Client: The target is a bacterial DUF393 domain-containing protein, with the sequence MKPVLIYDHNCAFCRRWVARFKRWDRRDAVALLPLQDPAAPGLARRGVEELRKAVHLVTSDGRVFSGARAVREVCRYLPGGRLIRLCFSLPGVMPLAERAYGWISRRYGPVKD

The starting design is an 88-residue minibinder: SPLLEELYEKLKMARDNKASIRELLRVYEKAVRGGPSYPEIYMVFASVPMKDFKSEEKRQFAMMLKRMLAMIVKEQYEEENGLHHHHN

Structure prediction before any mutation:
Amino acid sequence: MKPVLIYDHNCAFCRRWVARFKRWDRRDAVALLPLQDPAAPGLARRGVEELRKAVHLVTSDGRVFSGARAVREVCRYLPGGRLIRLCFSLPGVMPLAERAYGWISRRYGPVKD
Amino acid sequence: SPLLEELYEKLKMARDNKASIRELLRVYEKAVRGGPSYPEIYMVFASVPMKDFKSEEKRQFAMMLKRMLAMIVKEQYEEENGLHHHHN
């Protein structure tokens, strides 16, 4: 059973990011779900407002990751992603990735137009 | 869960036109009664894109189950979080 990546379908940047992600996920190891799906809040145990703020990953065992942590975790399912995940383990890398995600989300998220 | 794995395998077989609707329904009902939560069952259906089904009849049946599950999951979440309409 596949983990599920929840994204905002009403966000053009998010749709473009997801399209690139689908090309990298050649084994189809991660399922995609728009946050607009009625099941999305129940799967993530997060309200729609939280789902809109960041991408979420729901693993097959029910764990939920958001933002940069969801990006880090989803890499474990991608070809070559284990090496990328190891880079996230370096000191300072995760705090920077979290800041970068927050900045990108505020600039390119659904709210700022 | 062995019930979720059995459902996942049967759903993939139905996608590939290698299992009947009756077989899929039987395994689905077994999962619904057998302990897995509705969100867990929905995750199985989310794992198999409906566009990949070789048989339109089986695709429509699987889509019907998936839509019903989505509404159940939504209603359960809303009840747990007090988002449903209030009782007077």
């Amino acid at each position: 059973m596949k983990p599920v990546l929840i994204y905002d379908h009403n966000c053009a940047f998010c749709r473009r990011w997801v399209a690139r992600f689908k090309r990298w996920d050649r084994r189809d190891a991660v399922a995609l779900l728009p946050l607009q799906d009625p099941a999305a809040p129940g799967l993530a145990r997060r309200g729609v407002e939280e789902l809109r703020k960041a991408v979420h990953l729901v693993t097959s065992d029910g764990r939920v990751f958001s933002g940069a942590r969801a990006v880090r975790e989803v890499c474990r399912y991608l070809p070559g992603g284990r090496l990328i995940r190891l880079c996230f383990s370096l000191p300072g890398v995760m705090p920077l990735a979290e800041r970068a995600y927050g900045w990108i989300s505020r600039r390119y998220g659904p709210v700022k137009d | 869960s062995p019930l979720l794995e059995e459902l996942y395998e049967k759903l993939k077989m139905a996608r590939d036109n290698k299992a009947s609707i009756r077989e899929l329904l039987r395994v689905y009902e077994k999962a619904v009664r057998g302990g897995p939560s509705y969100p867990e069952i929905y995750m199985v259906f989310a794992s198999v894109p409906m566009k990949d089904f070789k048989s339109e009849e089986k695709r429509q049946f699987a889509m019907m189950l998936k839509r019903m599950l989505a509404m159940i999951v939504k209603e359960q979440y809303e009840e747990e979080n007090g988002l449903h309409h209030h009782h007077n």

Consultant: Every structure and binding outcome here is a prediction, with no measured affinity behind it.

Client: My colleague thinks E5→S makes the binder hold the target more poorly. Is that true?

Consultant: Yes, predicted binding is far weaker. E5, in the binder's first helix, only grazes the target's M1, yet serine leaves the complex without a reliable pose. So light a contact does not explain the loss, though serine's lower helix propensity may contribute.

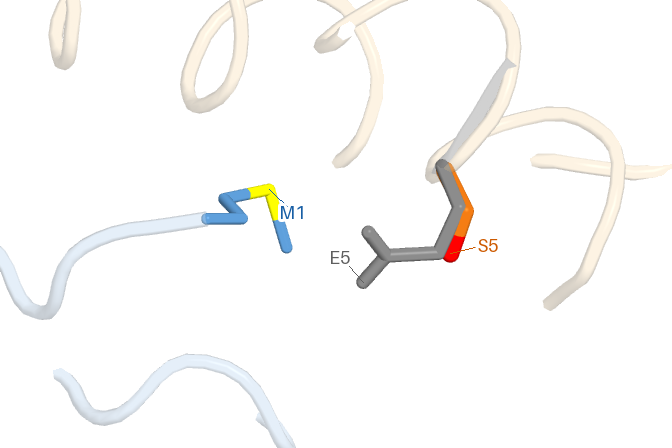
E5→S is overlaid on the earlier pose near target M1, with the old side chain gray, the new one orange and target residues blue. Here and below, any dashes link polar atoms that lie close in one sampled model; the text goes by what most predictions agree on, which may be fewer bonds.

Client: Does P39→F strengthen binding?

Consultant: No, computed binding gets much weaker. This proline in the binder's third helix brushes target G42 and L43, and the phenylalanine variant finds no settled position. Proline's compact ring and constrained backbone may matter more than extra hydrophobic surface.

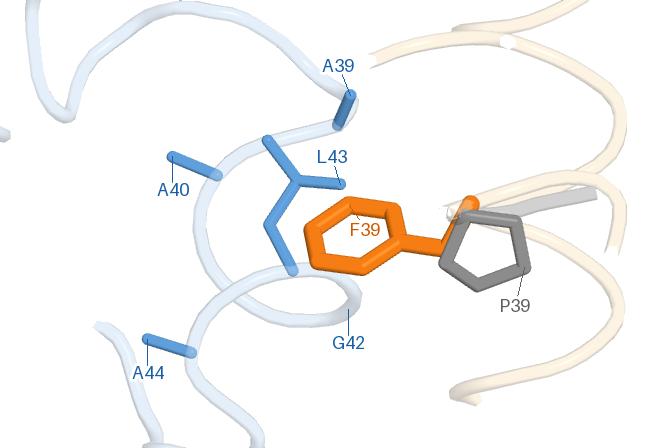
P39→F is overlaid on the earlier pose near target A39, G42 and L43.

Client: What consequence does S47→Y have?

Consultant: Modelled binding becomes far weaker. Binder S47, in the third helix, lies against target K2, with hydrogen bonds involving both residues' backbones. Tyrosine gives no dependable arrangement. I infer that its ring prevents the close approach those bonds need.

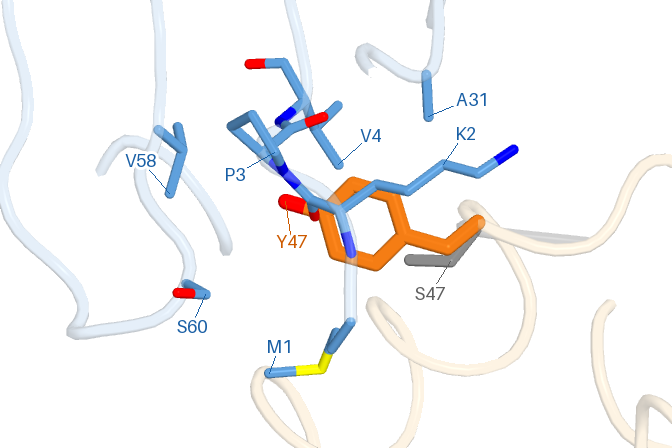
S47→Y is overlaid on the earlier pose among target M1, K2, V4 and V58.

Client: Is my colleague right that Y42→F binds more poorly than the best design so far?

Consultant: Yes, the prediction is much worse. Y42, in the binder's third helix, rests against target L33, A39 and L43 and hydrogen-bonds to D37. Phenylalanine keeps the ring, but the docking becomes uncertain, which suggests that the hydroxyl's bond to D37 helps position the binder.

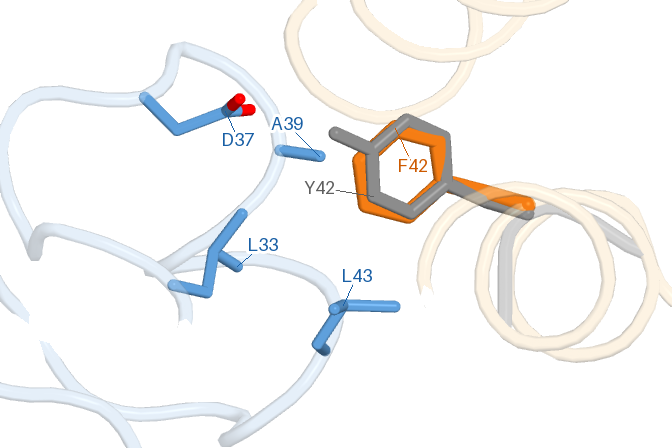
Y42→F is overlaid on the earlier pose beside target L33, D37, A39 and L43.

Client: Does E40→F improve binding?

Consultant: Yes, it strengthens predicted binding, and this candidate becomes the best design so far. E40, in the binder's third helix, hardly reaches target M1, whereas phenylalanine nestles against M1, D61 and G62. The ring probably covers the methionine and the neighboring loop better, and it also removes a negative charge from the vicinity of D61.

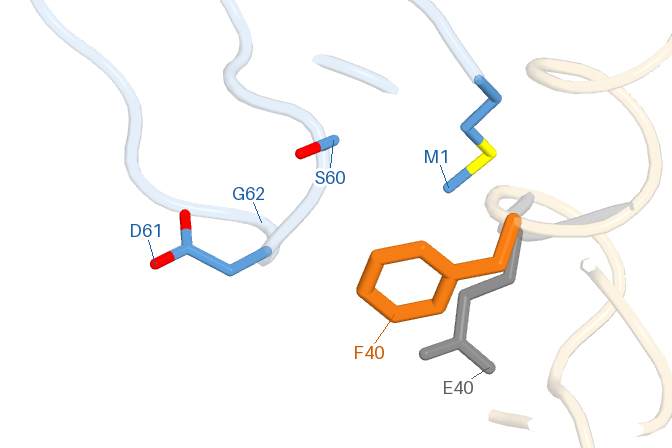
E40→F is shown with target M1, S60, D61 and G62.

Client: With F40 in place, what does R15→K do?

Consultant: Expected binding becomes much weaker, and the lysine candidate has no trustworthy pose. R15, in the binder's first helix, makes no lasting contact with the target, and the replacement preserves its charge, so the contacts leave this result unexplained.

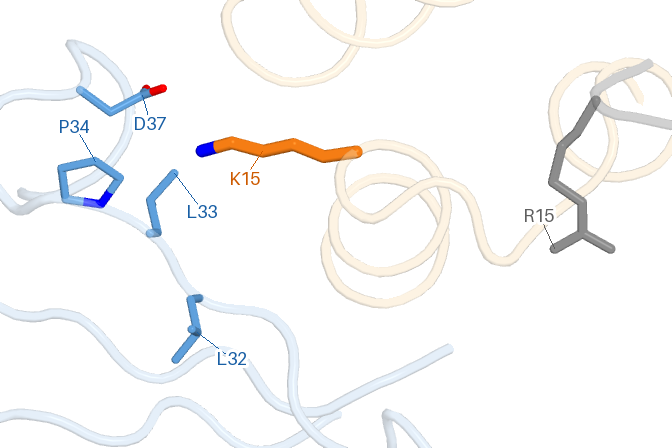
R15→K is overlaid on the earlier pose near target L33, P34 and D37.

Client: My colleague expects N81→F to bind less well. Do you agree?

Consultant: Yes, it is predicted to bind far less well. N81, in the binder's fourth helix, has no consistent partner on the target, and phenylalanine leaves the binder's placement unresolved. No lost contact accounts for that.

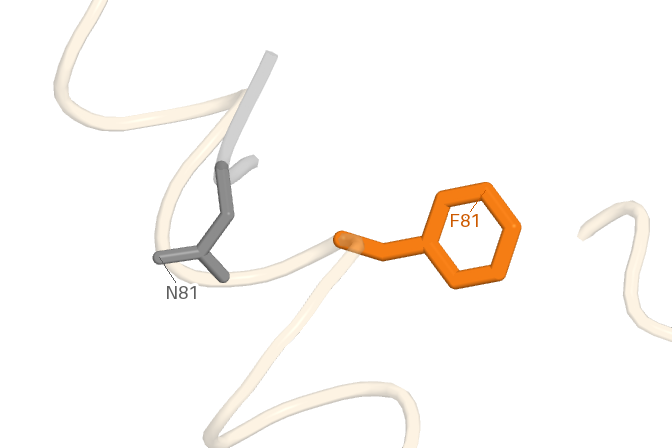
N81→F is overlaid on the earlier pose, with no target residue close enough to draw.

Client: Does Y77→F make binding stronger?

Consultant: No, modelled binding weakens greatly. Y77, in the binder's fourth helix, lies along target P41, G42 and R45 and hydrogen-bonds to the backbone of G47. With phenylalanine, no convincing complex emerges. The missing hydroxyl is the likely cause, since a bare ring cannot make that bond.

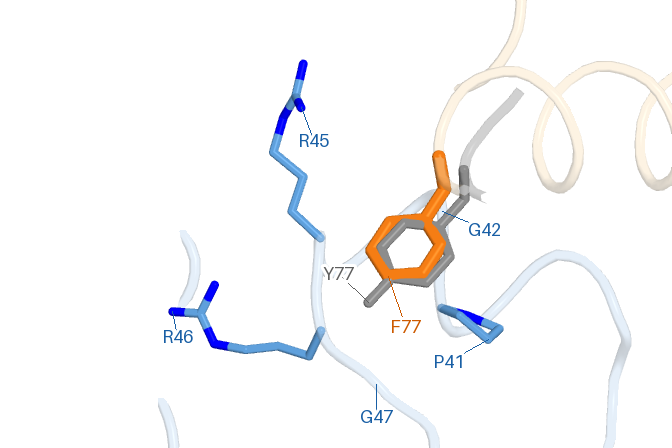
Y77→F is shown with target P41, G42, R45, R46 and G47.

Client: How does K74→E affect binding?

Consultant: Computed binding falls sharply. K74, in the binder's fourth helix, leans on target P38, while the glutamate candidate has no well-defined pose. Glutamate offers less hydrocarbon to cover the proline, and its charge may be unwelcome near the target's D37.

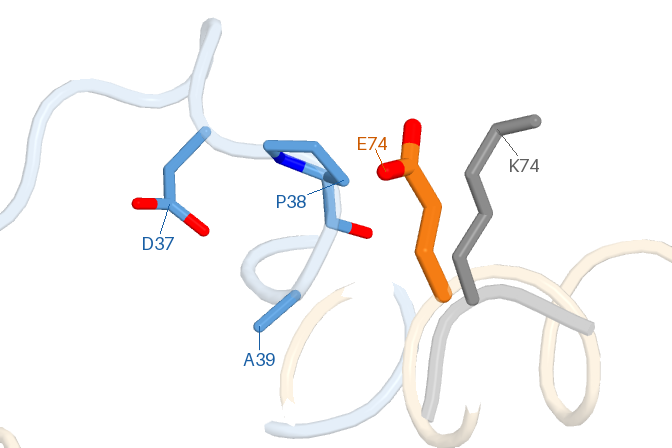
K74→E is overlaid on the earlier pose beside target D37, P38 and A39.

Client: Is P49→V a poorer binder, as my colleague suspects?

Consultant: Yes, far poorer in the prediction. P49 sits in a binder loop and just skims target D28. The valine candidate does not dock reliably. Valine may give up proline's restraint on the loop while offering the aspartate nothing in return.

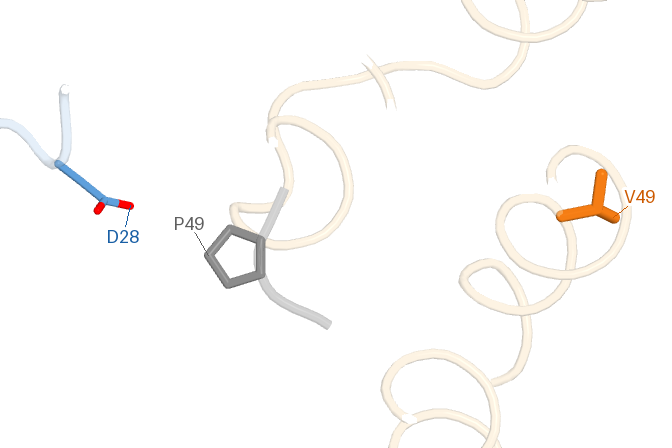
P49→V is overlaid on the earlier pose near target D28.

Client: Does M43→N tighten binding?

Consultant: No, predicted binding is much weaker. M43, in the binder's third helix, fits against a hydrophobic patch formed by target M1, V4, L43 and V58. Asparagine yields no secure pose, presumably because a short, polar side chain cannot fill that patch and is costly to bury.

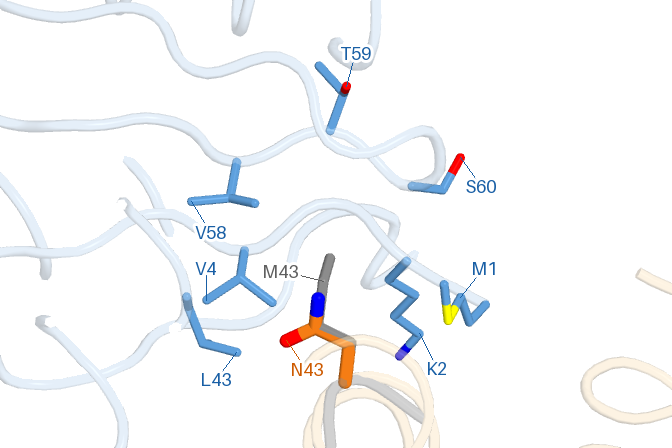
M43→N is overlaid on the earlier pose among target M1, V4, L43 and V58.

Client: What is the consequence of R67→K?

Consultant: Expected binding drops steeply, and the binder's position becomes uncertain. R67, in the binder's fourth helix, has no persistent target contact. As with binder R15, keeping the charge is not enough, and the contacts do not say why.

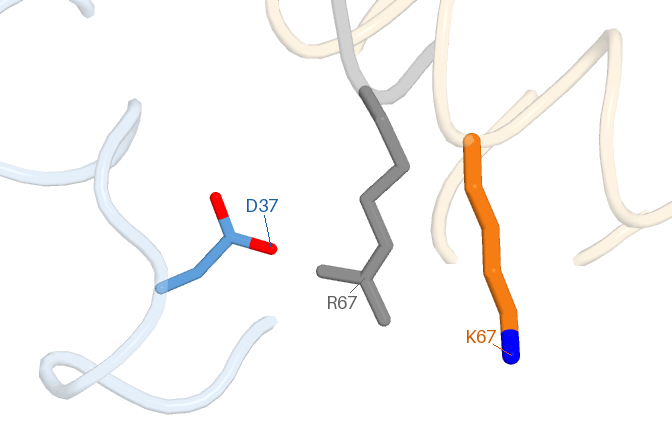
R67→K is overlaid on the earlier pose near target D37.

Client: My colleague thinks P49→K binds more poorly than the best design so far. Is that so?

Consultant: No, it is predicted to bind more strongly, and it becomes the best design so far. Where the loop's proline only skims target D28, lysine forms a salt bridge with it. The unfavorable closeness of binder D52 to D28 also disappears. Since valine fares badly here, the gain seems to come from the complementary charge rather than from removing proline.

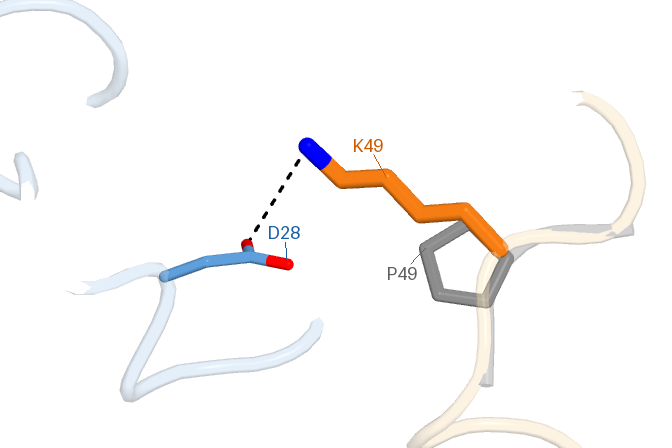
P49→K is shown with target D28.

Client: On the design carrying F40 and K49, does P39→E strengthen binding?

Consultant: No, computed binding gets far weaker. The binder proline's light touch on target G42 and L43 gives way to an unresolved pose. Aromatic and acidic replacements both do badly, which points toward proline's own shape or its influence on the third helix.

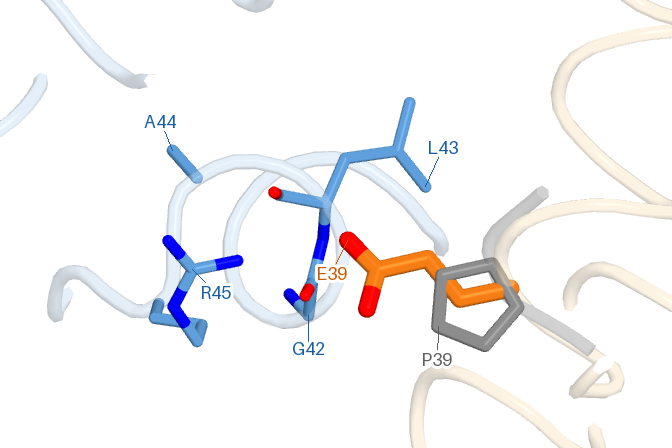
P39→E is overlaid on the earlier pose near target G42, L43 and R45.

Client: What effect does Y8→E have?

Consultant: Modelled binding becomes much weaker. Y8, in the binder's first helix, rests on target M1, and glutamate still does, so the contacts alone do not explain the drop. A charged side chain may simply be a poorer partner for methionine than tyrosine's ring.

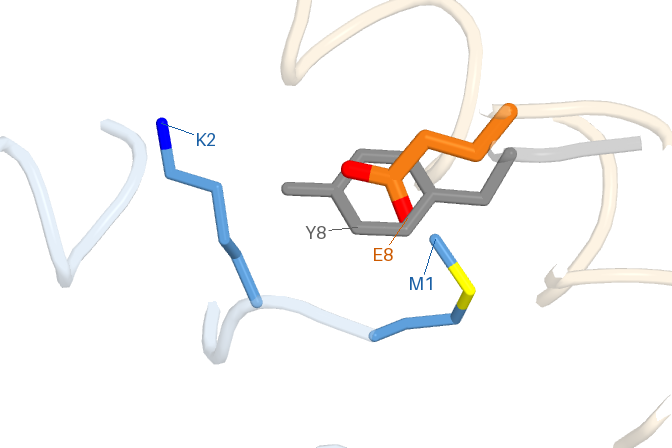
Y8→E is shown with target M1 and K2.

Client: Is my colleague correct that Y77→V weakens binding?

Consultant: Yes, by a wide margin in the prediction. In the best design so far, binder Y77 spans target P41, G42, R45 and R46 and hydrogen-bonds to the backbones of R46 and G47. Valine has neither the reach nor the hydroxyl, and gives no credible pose. Taken with the phenylalanine result, this suggests that hydrophobic contact alone is insufficient here.

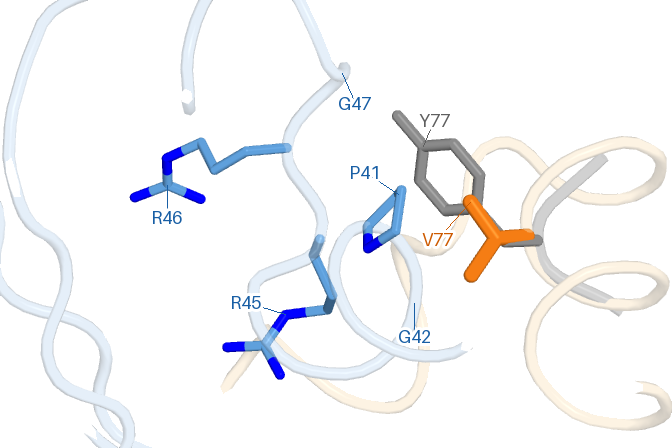
Y77→V is overlaid on the earlier pose beside target P41, G42, R45, R46 and G47.

Client: Does Y8→W strengthen binding?

Consultant: No, expected binding is far weaker. Binder Y8 lies on target M1, but with tryptophan the complex has no clear arrangement. As both glutamate and a larger aromatic do badly, the position seems to suit tyrosine's particular size and chemistry.

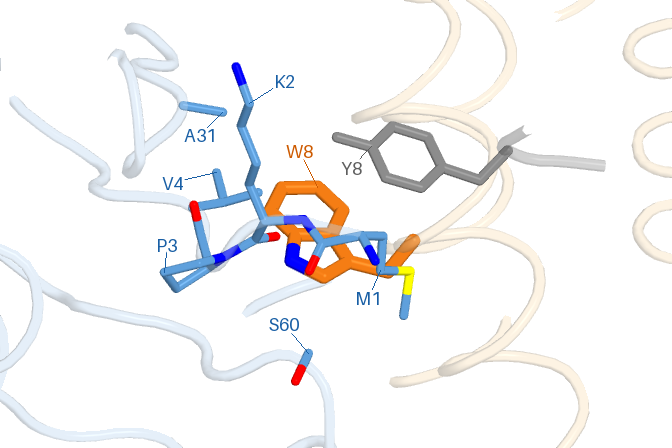
Y8→W is overlaid on the earlier pose near target M1, K2, P3 and V4.

Client: Which design is best overall?

Consultant: The one carrying E40→F and P49→K. It is predicted to bind far better than the starting design, and its interface is modelled with confidence. Its sequence is SPLLEELYEKLKMARDNKASIRELLRVYEKAVRGGPSYPFIYMVFASVKMKDFKSEEKRQFAMMLKRMLAMIVKEQYEEENGLHHHHN

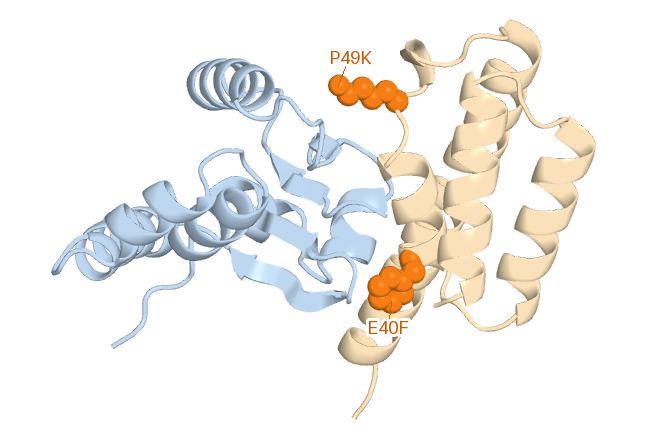
The final complex has the target in pale blue, the binder in pale orange and the side chains that differ from the start as orange spheres.

Client: What does this target want from a binder?

Consultant: The predictions favor hydrophobic cover around the target's M1, supplied by binder Y8, F40, M43 and V44, with M43 also reaching target V4, L43 and V58. They favor tyrosines at binder positions 42 and 77, which combine packing with hydrogen bonds, Y42 to target D37 and Y77 to the backbone of target R46 and G47. A small serine at binder position 47 suits target K2, and a lysine at 49 complements target D28. In the binder's fourth helix, M71 and K74 cover target P38 and V73 meets A39 and G42, although M71 and V73, like V44, are untested by replacement.

The predictions disfavor removing either of those tyrosine hydroxyls, or putting asparagine at binder position 43, a bulky ring at 47, valine at 49, glutamate at 74, or glutamate or tryptophan at 8. They also favor keeping binder E5, R15, P39, R67 and N81, where having little or no target contact does not make a replacement safe. Both predicted gains come where a side chain that scarcely reaches the target gives way to one matching the surface opposite: an aromatic ring against methionine, and a positive charge against aspartate.